The target is the ribonucleoside-diphosphate reductase large subunit.

Target sequence: MEEVHIDKITSRIKKLCYGLNMDFVDPVSITLKVISGIYSGVTTVELDNLAAETAATMTTDHPDYAVLAARLAISNLHKETKKQFSVM

Starting minibinder: SRAERREAERLRREAERLISEELARVGRAIMEGDIGEVVVTLEAVLEQARPVLEALIRAFPDDAEAIRTFIRSLRLNIRIVRRVARFYEQ

The predicted pose of the binder on its target:
């Protein structure tokens, strides 16, 4: 039973917004959409992937969301690679 | 046996090195705004890592589900990047 921390989700997204037009890119909007789609027992991996997927859907709203989605996806892959293979 | 364990450790380290090195290149390409290069590099990562990951699954059934989950996550994130890359190709 995992607790979802909205502030952690938003903070992670904000860290990846460097250089983007923040007049149009809204990390809180992404977080709210992610929250609306989660369930009890969701894993951090699933949350990370949902955040990237959510940003990708918002690309039609502003092209900087495409950059953000790519950054989130790569950040997810770095985390997953380290998690799976660095602990021995 | 010890030999099998050492070979598994080597295979695991090889997978980590290969994937991590290529993901670092991808990170730099994203910072430079080169989304097309990102897609090409990620597809190459999957192609290069797949045989190593599949060998790990065959050698270590107890770890197989975790490795399959990782492959699914890798494929999902590549698909996400491919989706957004279309907005830059047109």
């Amino acid at each position: 039973m995992e607790e979802v921390h909205i502030d952690k989700i938003t903070s992670r997204i904000k860290k990846l917004c460097y250089g983007l037009n923040m007049d149009f890119v809204d990390p809180v909007s992404i977080t709210l959409k992610v929250i609306s789609g989660i369930y009890s027992g969701v894993t951090t991996v699933e949350l990370d992937n949902l955040a990237a997927e959510t940003a990708a859907t918002m690309t039609t709203d502003h092209p900087d969301y495409a950059v953000l989605a790519a950054r989130l996806a790569i950040s997810n892959l770095h985390k997953e690679t380290k998690k799976q293979f660095s602990v021995m | 046996s010890r030999a099998e364990r050492r070979e598994a450790e080597r295979l695991r380290r090889e997978a980590e090195r290969l994937i991590s090195e290529e993901l670092a290149r991808v990170g730099r390409a994203i910072m430079e705004g080169d989304i097309g290069e990102v897609v090409v590099t990620l597809e190459a990562v999957l192609e290069q890592a797949r045989p190593v990951l599949e060998a790990l699954i065959r050698a270590f059934p107890d770890d197989a589900e975790a490795i399959r989950t990782f492959i699914r996550s890798l494929r999902l994130n590549i698909r996400i990047v491919r989706r957004v890359a279309r907005f830059y190709e047109q």

All structures here are computed, and each change in binding reflects how a prediction model rates that variant's interface, not a measurement.

## Step 1: E9A and L76N

Q: What follows from E9A in the binder's first helix and L76N in its third?

A: Computed binding is about unchanged, so the starting design remains the reference, the best design so far. Position 9 has no steady target contact either way. L76 rests against target N49, which asparagine only grazes, while binder S73 gains a hydrogen bond to target E80.

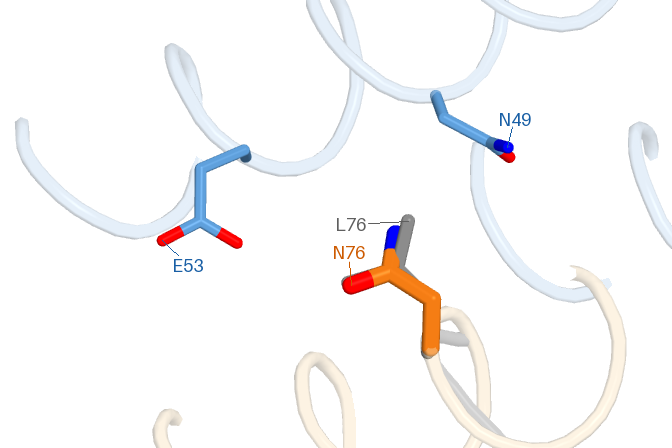
L76N beside target N49 and E53, with the old side chain gray, the new one orange and target residues blue. These views use one predicted model apiece and draw its polar contacts as dashes; some don't hold up in repeat predictions, and the text doesn't count them.

## Step 2: L23I

Q: Can isoleucine stand in for leucine in helix 1?

A: L23I is predicted to weaken binding and is dropped. Both isomers meet target L77 and H78, but despite one new contact elsewhere, binder L42, V84 and Y88 lose their contacts with target I74, A56 and A66, respectively. Branching closer to the backbone may shift how the helices sit.

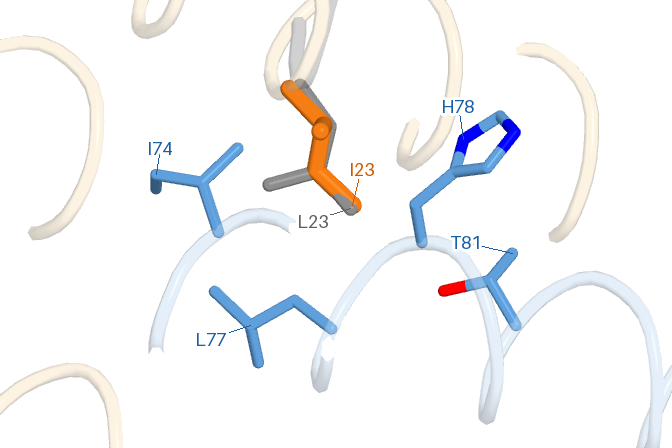
L23I with target I74, L77, H78 and T81.

## Step 3: R12Y and E16L

Q: How does helix 1 respond to exchanging two charges through R12Y and E16L?

A: The pair is expected to reduce affinity, and the reference stands. Both original residues lie against target F85, and E16 also hydrogen-bonds to target S86, which leucine's side chain cannot do. The variant cannot be placed reliably, leaving either swap a possible cause.

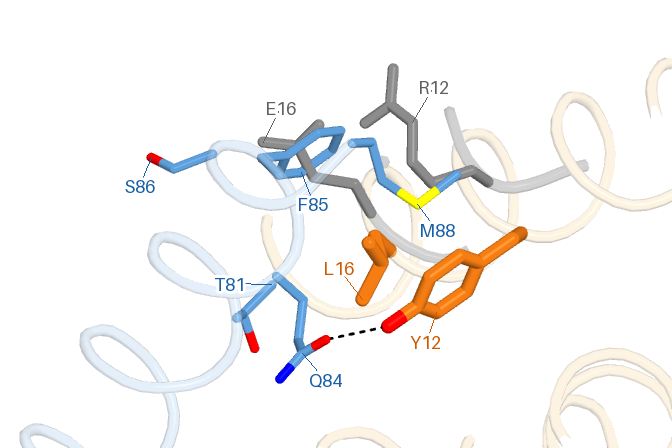
R12Y and E16L near target F85, S86 and M88.

## Step 4: T69Q

Q: What does the longer polar side chain of T69Q do in helix 3?

A: Predicted binding hardly moves, and the swap is not kept. Neither residue makes lasting contact with the target in this comparison.

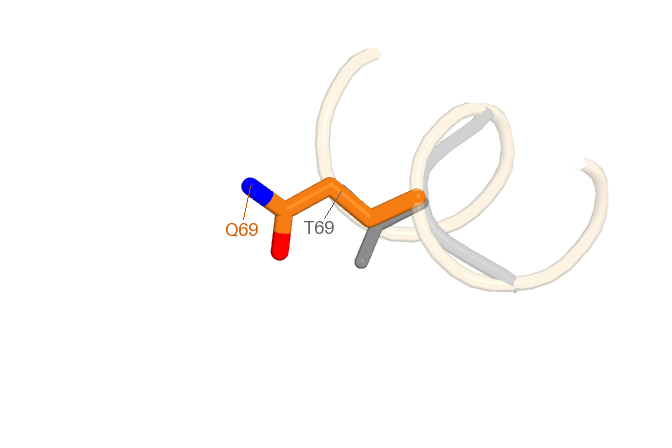
T69Q, with no target residue close enough to draw.

## Step 5: F87Y

Q: Does adding a hydroxyl with F87Y, near the end of helix 3, matter?

A: The variant is about as good a predicted binder as the reference, which stays. Either ring leans on target T59, and the hydroxyl finds no evident partner.

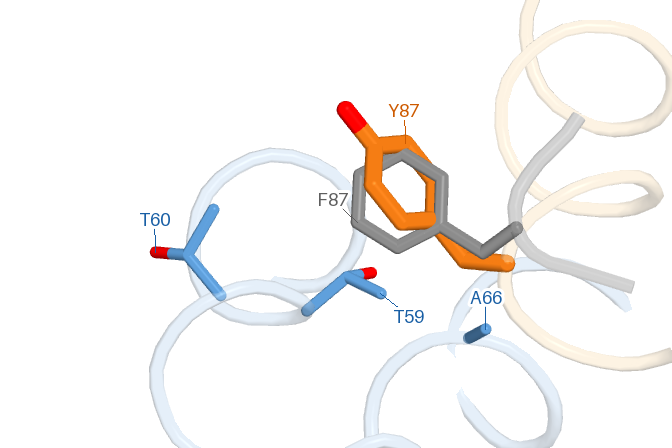
F87Y with target T59, T60 and A66.

## Step 6: E16Q and I35A

Q: What happens when E16Q in helix 1 accompanies I35A in helix 2?

A: Computed binding goes down, so both are discarded. Glutamine removes the charge beside target F85 and S86, and alanine shortens a residue that just brushes target A70. With no dependable model of the complex, their effects cannot be separated.

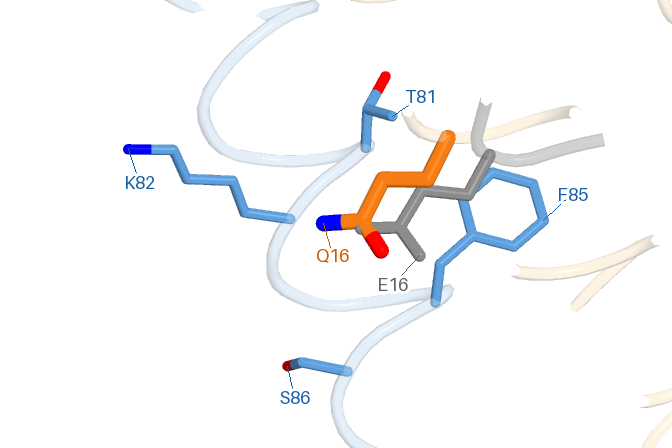
E16Q near target T81, K82, F85 and S86.

## Step 7: A66Q and N77D

Q: How do A66Q and N77D, both in helix 3, compare with the reference?

A: They make a poorer predicted binder and are set aside. Binder A66 only skims target Q84, whereas N77 hydrogen-bonds to target N49 and N76 and nestles against target A73 and L77. A partly buried charge could be costly there, but the variant's placement is uncertain and A66Q may contribute.

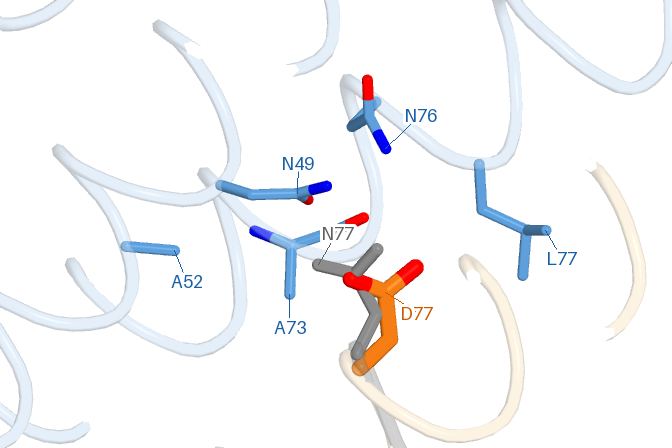
N77D among target N49, A73, N76 and L77.

## Step 8: R12A and N77F

Q: What if R12A trims helix 1 while N77F adds a ring to helix 3?

A: This combination is predicted to destabilize the complex and is not adopted. Alanine has less reach toward target F85, and phenylalanine puts bulk where a small amide meets target N49 and N76. Either might matter, as no trustworthy arrangement emerges.

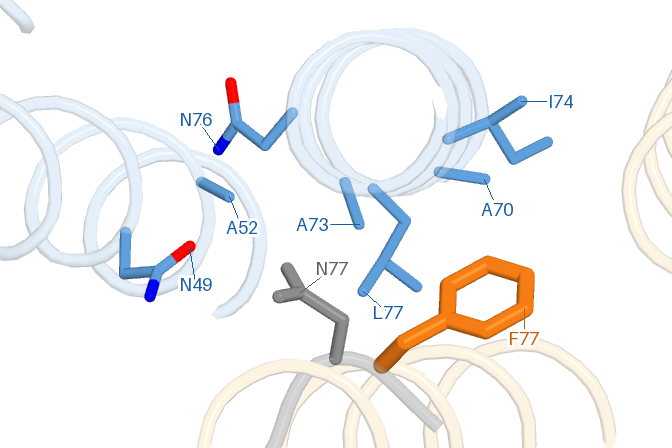
N77F among target N49, A73, N76 and L77.

## Step 9: N77W and Y88F

Q: How does helix 3 fare with N77W and Y88F?

A: Computed binding falls sharply, and the reference holds. Tryptophan may crowd the site by target A73 and L77. Binder Y88 lies on target A66 and V67, and phenylalanine lacks the hydroxyl that bonds to the backbone of target P63. Both explanations are tentative, since the binder's position is unresolved.

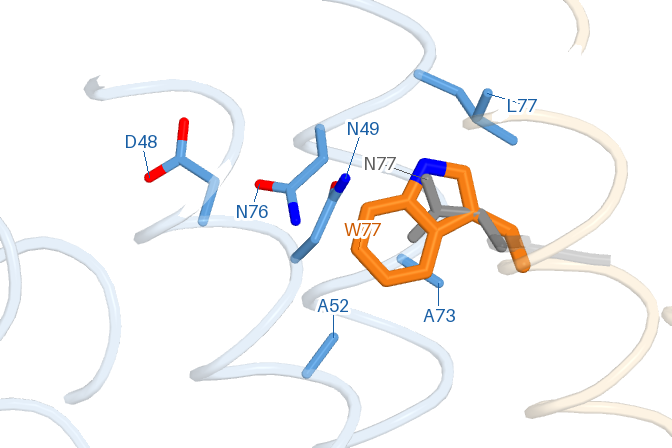
N77W near target N49, A73, N76 and L77.

## Step 10: E16T and I80E

Q: What is the effect of E16T in helix 1 with I80E in helix 3?

A: Together they are expected to reduce affinity greatly, and neither is retained. Binder I80 sits against target A52 and E53, so glutamate would probably face a like charge. Threonine may also be too short to reach target S86. No reliable structure is available to tell these apart.

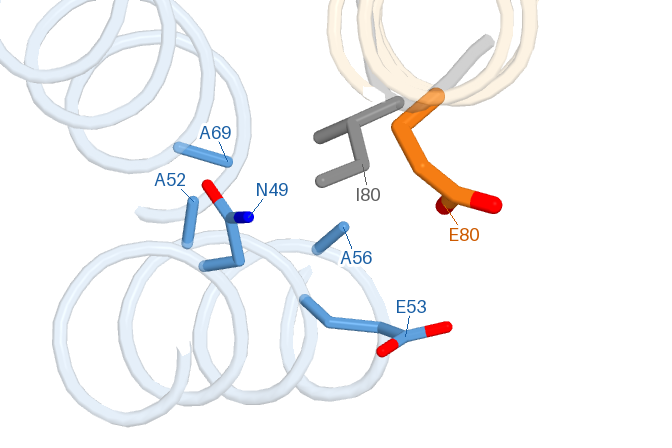
I80E, with the variant overlaid on the reference's pose, near target A52, E53 and A56.

## Step 11: E16I

Q: What does E16I do alone in helix 1?

A: It is predicted to weaken binding, so glutamate stays. Isoleucine still touches target F85 but gives up the hydrogen bond to target S86. This single swap suggests that nonpolar contact cannot replace what glutamate offers, consistent with the earlier pairs that changed it.

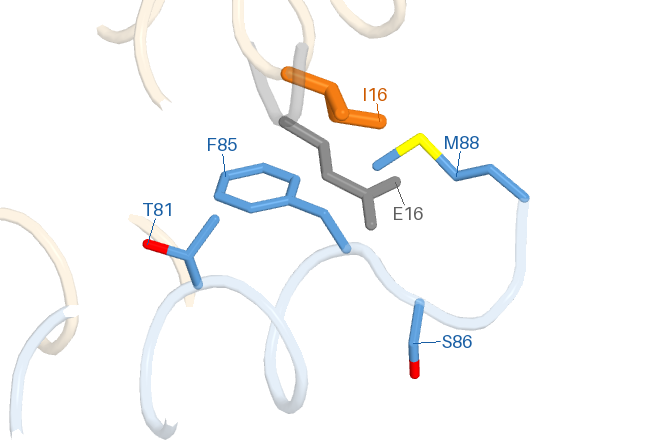
E16I with target T81, F85, S86 and M88.

## Step 12: F70I

Q: What comes of replacing a ring in helix 3 through F70I?

A: Computed binding goes up, and this variant becomes the reference. Phenylalanine contacts target E80, T81 and F85, while isoleucine keeps the last two and trades E80 for Q84. Binder I19, I35 and D63 gain contacts with target F85, V67 and M88, respectively. Meanwhile binder R12 and L53 leave target F85, and N77 loses its hydrogen bond to target N49. The smaller side chain may let the binder settle more favorably overall.

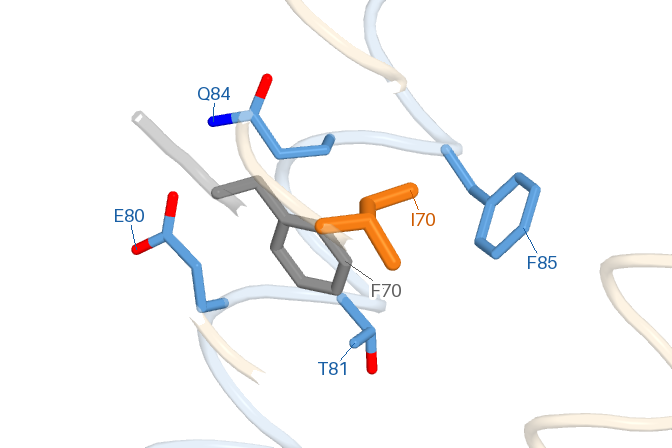
F70I with target E80, T81, Q84 and F85.

## Step 13: L23F and I35E

Q: How do L23F in helix 1 and I35E in helix 2 affect the new reference?

A: The result is a far poorer predicted binder, and both swaps are dropped. Phenylalanine still meets target L77 and H78, but glutamate scarcely reaches target V67, a nonpolar partner of I35. Binder R12 regains target F85, yet binder A66, I70 and V81 lose target M88, T81 and A70, respectively. Added bulk, added charge or both may unseat the helices.

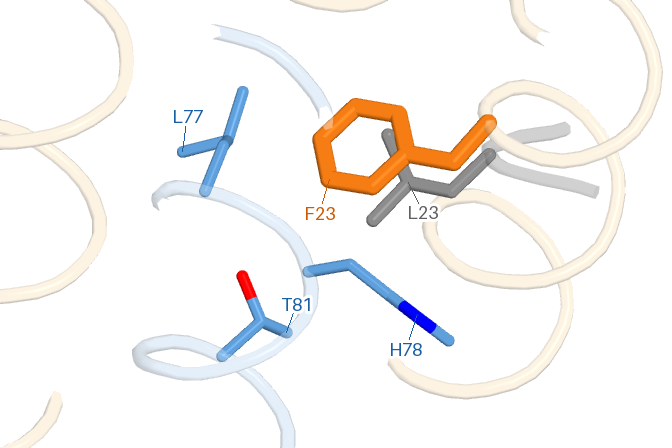
L23F with target L77, H78 and T81.

## Step 14: L76I

Q: Does the change of branching in L76I register in helix 3?

A: Expected affinity stays about level, and leucine remains. Contact with target N49 fades, and binder I80 loses target A73. As in step 1, close contact from position 76 seems dispensable.

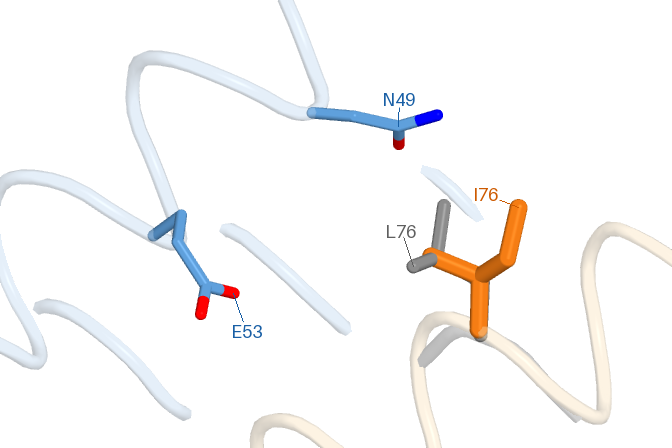
L76I beside target N49 and E53.

## Step 15: I80V

Q: What does removing one carbon from helix 3 with I80V do?

A: It is predicted to destabilize the complex and is not carried forward. Isoleucine spans target E53 and A73, whereas valine meets A52 and A73. Although binder R12 again reaches target F85, the shorter side chain probably fills its site less well.

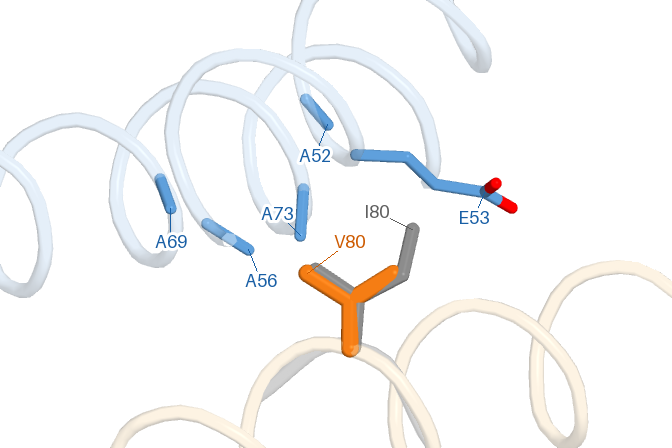
I80V with target A52, E53 and A73.

## Step 16: R12L

Q: How does R12L in helix 1 fare by itself?

A: The swap is expected to enhance affinity and joins F70I in the reference. Arginine now touches only target M88, while leucine engages both F85 and M88. An uncharged, medium-sized side chain plausibly suits this hydrophobic pair. Tyrosine and alanine appear only alongside other swaps, so their own effects remain unknown.

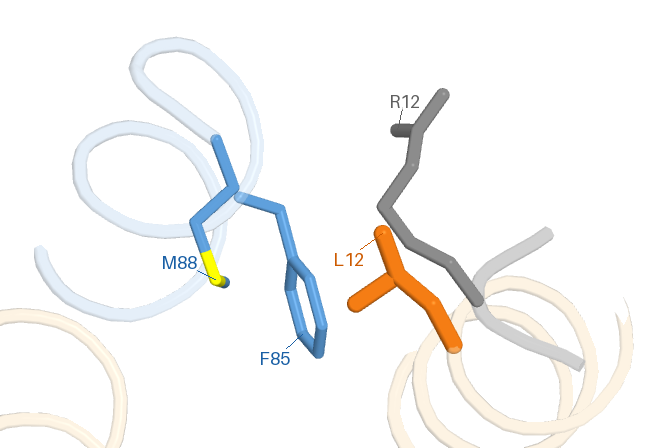
R12L with target F85 and M88.

## Step 17: V45L and F87T

Q: What results from V45L in helix 2 and F87T in helix 3?

A: The pair is predicted to strengthen binding, and both enter the reference. Position 45 has no consistent target contact before or after. F87 covers target T59 and T60, and threonine retains only T59. These contacts do not explain the gain, and neither swap can be credited alone.

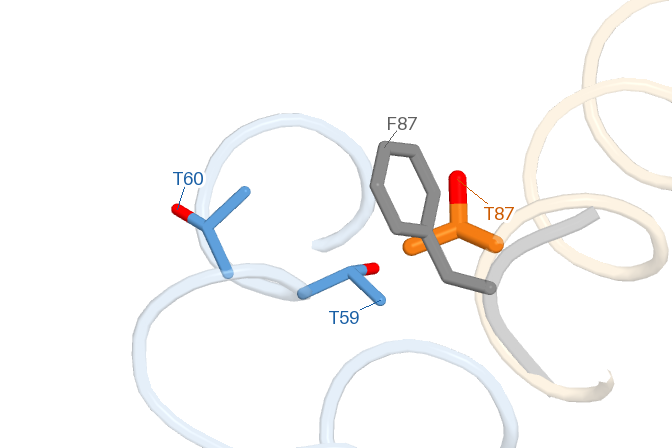
F87T with target T59 and T60.

## Step 18: M31L and I67T

Q: What happens with M31L in helix 1 and I67T in helix 3?

A: Computed binding goes down, leaving the reference unchanged. M31 lies against target Y18 and R71, with a backbone hydrogen bond to R71, but leucine only grazes R71. Threonine largely gives up I67's contact with target M88. Binder I80 gains target A52, while V81 and Y88 lose target A70 and V67, respectively. Thinner packing at either swapped site could be responsible.

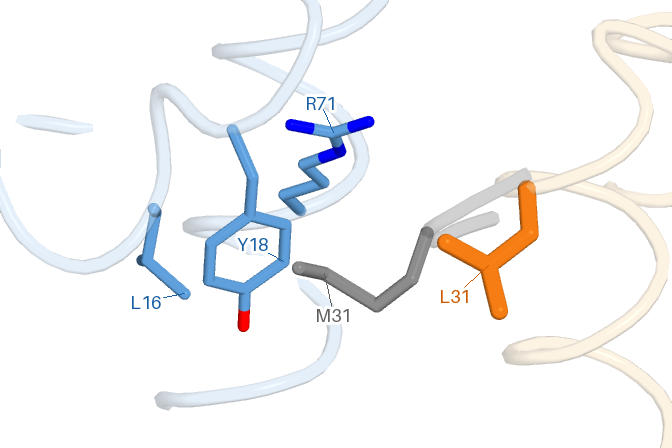
M31L near target L16, Y18 and R71.

## What the target favors

The best design comes from step 17, carries R12L, V45L, F70I and F87T, and is a far better predicted binder than the start, with a confidently modelled interface.

Final sequence: SRAERREAERLLREAERLISEELARVGRAIMEGDIGEVVVTLEALLEQARPVLEALIRAFPDDAEAIRTIIRSLRLNIRIVRRVARTYEQ

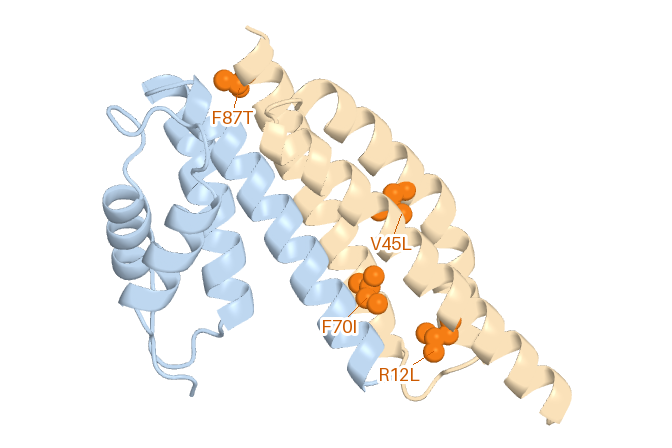
The final complex, with the target pale blue, the binder pale orange and side chains that differ from the start as orange spheres.

The predictions favor well-fitted aliphatic side chains on a largely nonpolar surface. Binder L12, I19, I67 and I70 cover the patch around target T81, F85 and M88. Binder L23 suits target L77 and H78, and I80 suits target E53 and A73, with even close substitutes reducing computed binding. Paired swaps give weaker support for keeping M31 by target R71, I35 by target V67 and Y88 by target P63.

Among polar residues, the predictions favor glutamate at binder position 16 and, less certainly, a small neutral amide at 77, although neither retains its hydrogen bonds in the final model. Binder positions 9, 69 and 76 tolerate the swaps tried, and 87 needs no ring. Avoid large rings at 23 or 77 and acids at 35, 77 or 80, remembering that each of these warnings rests on paired swaps.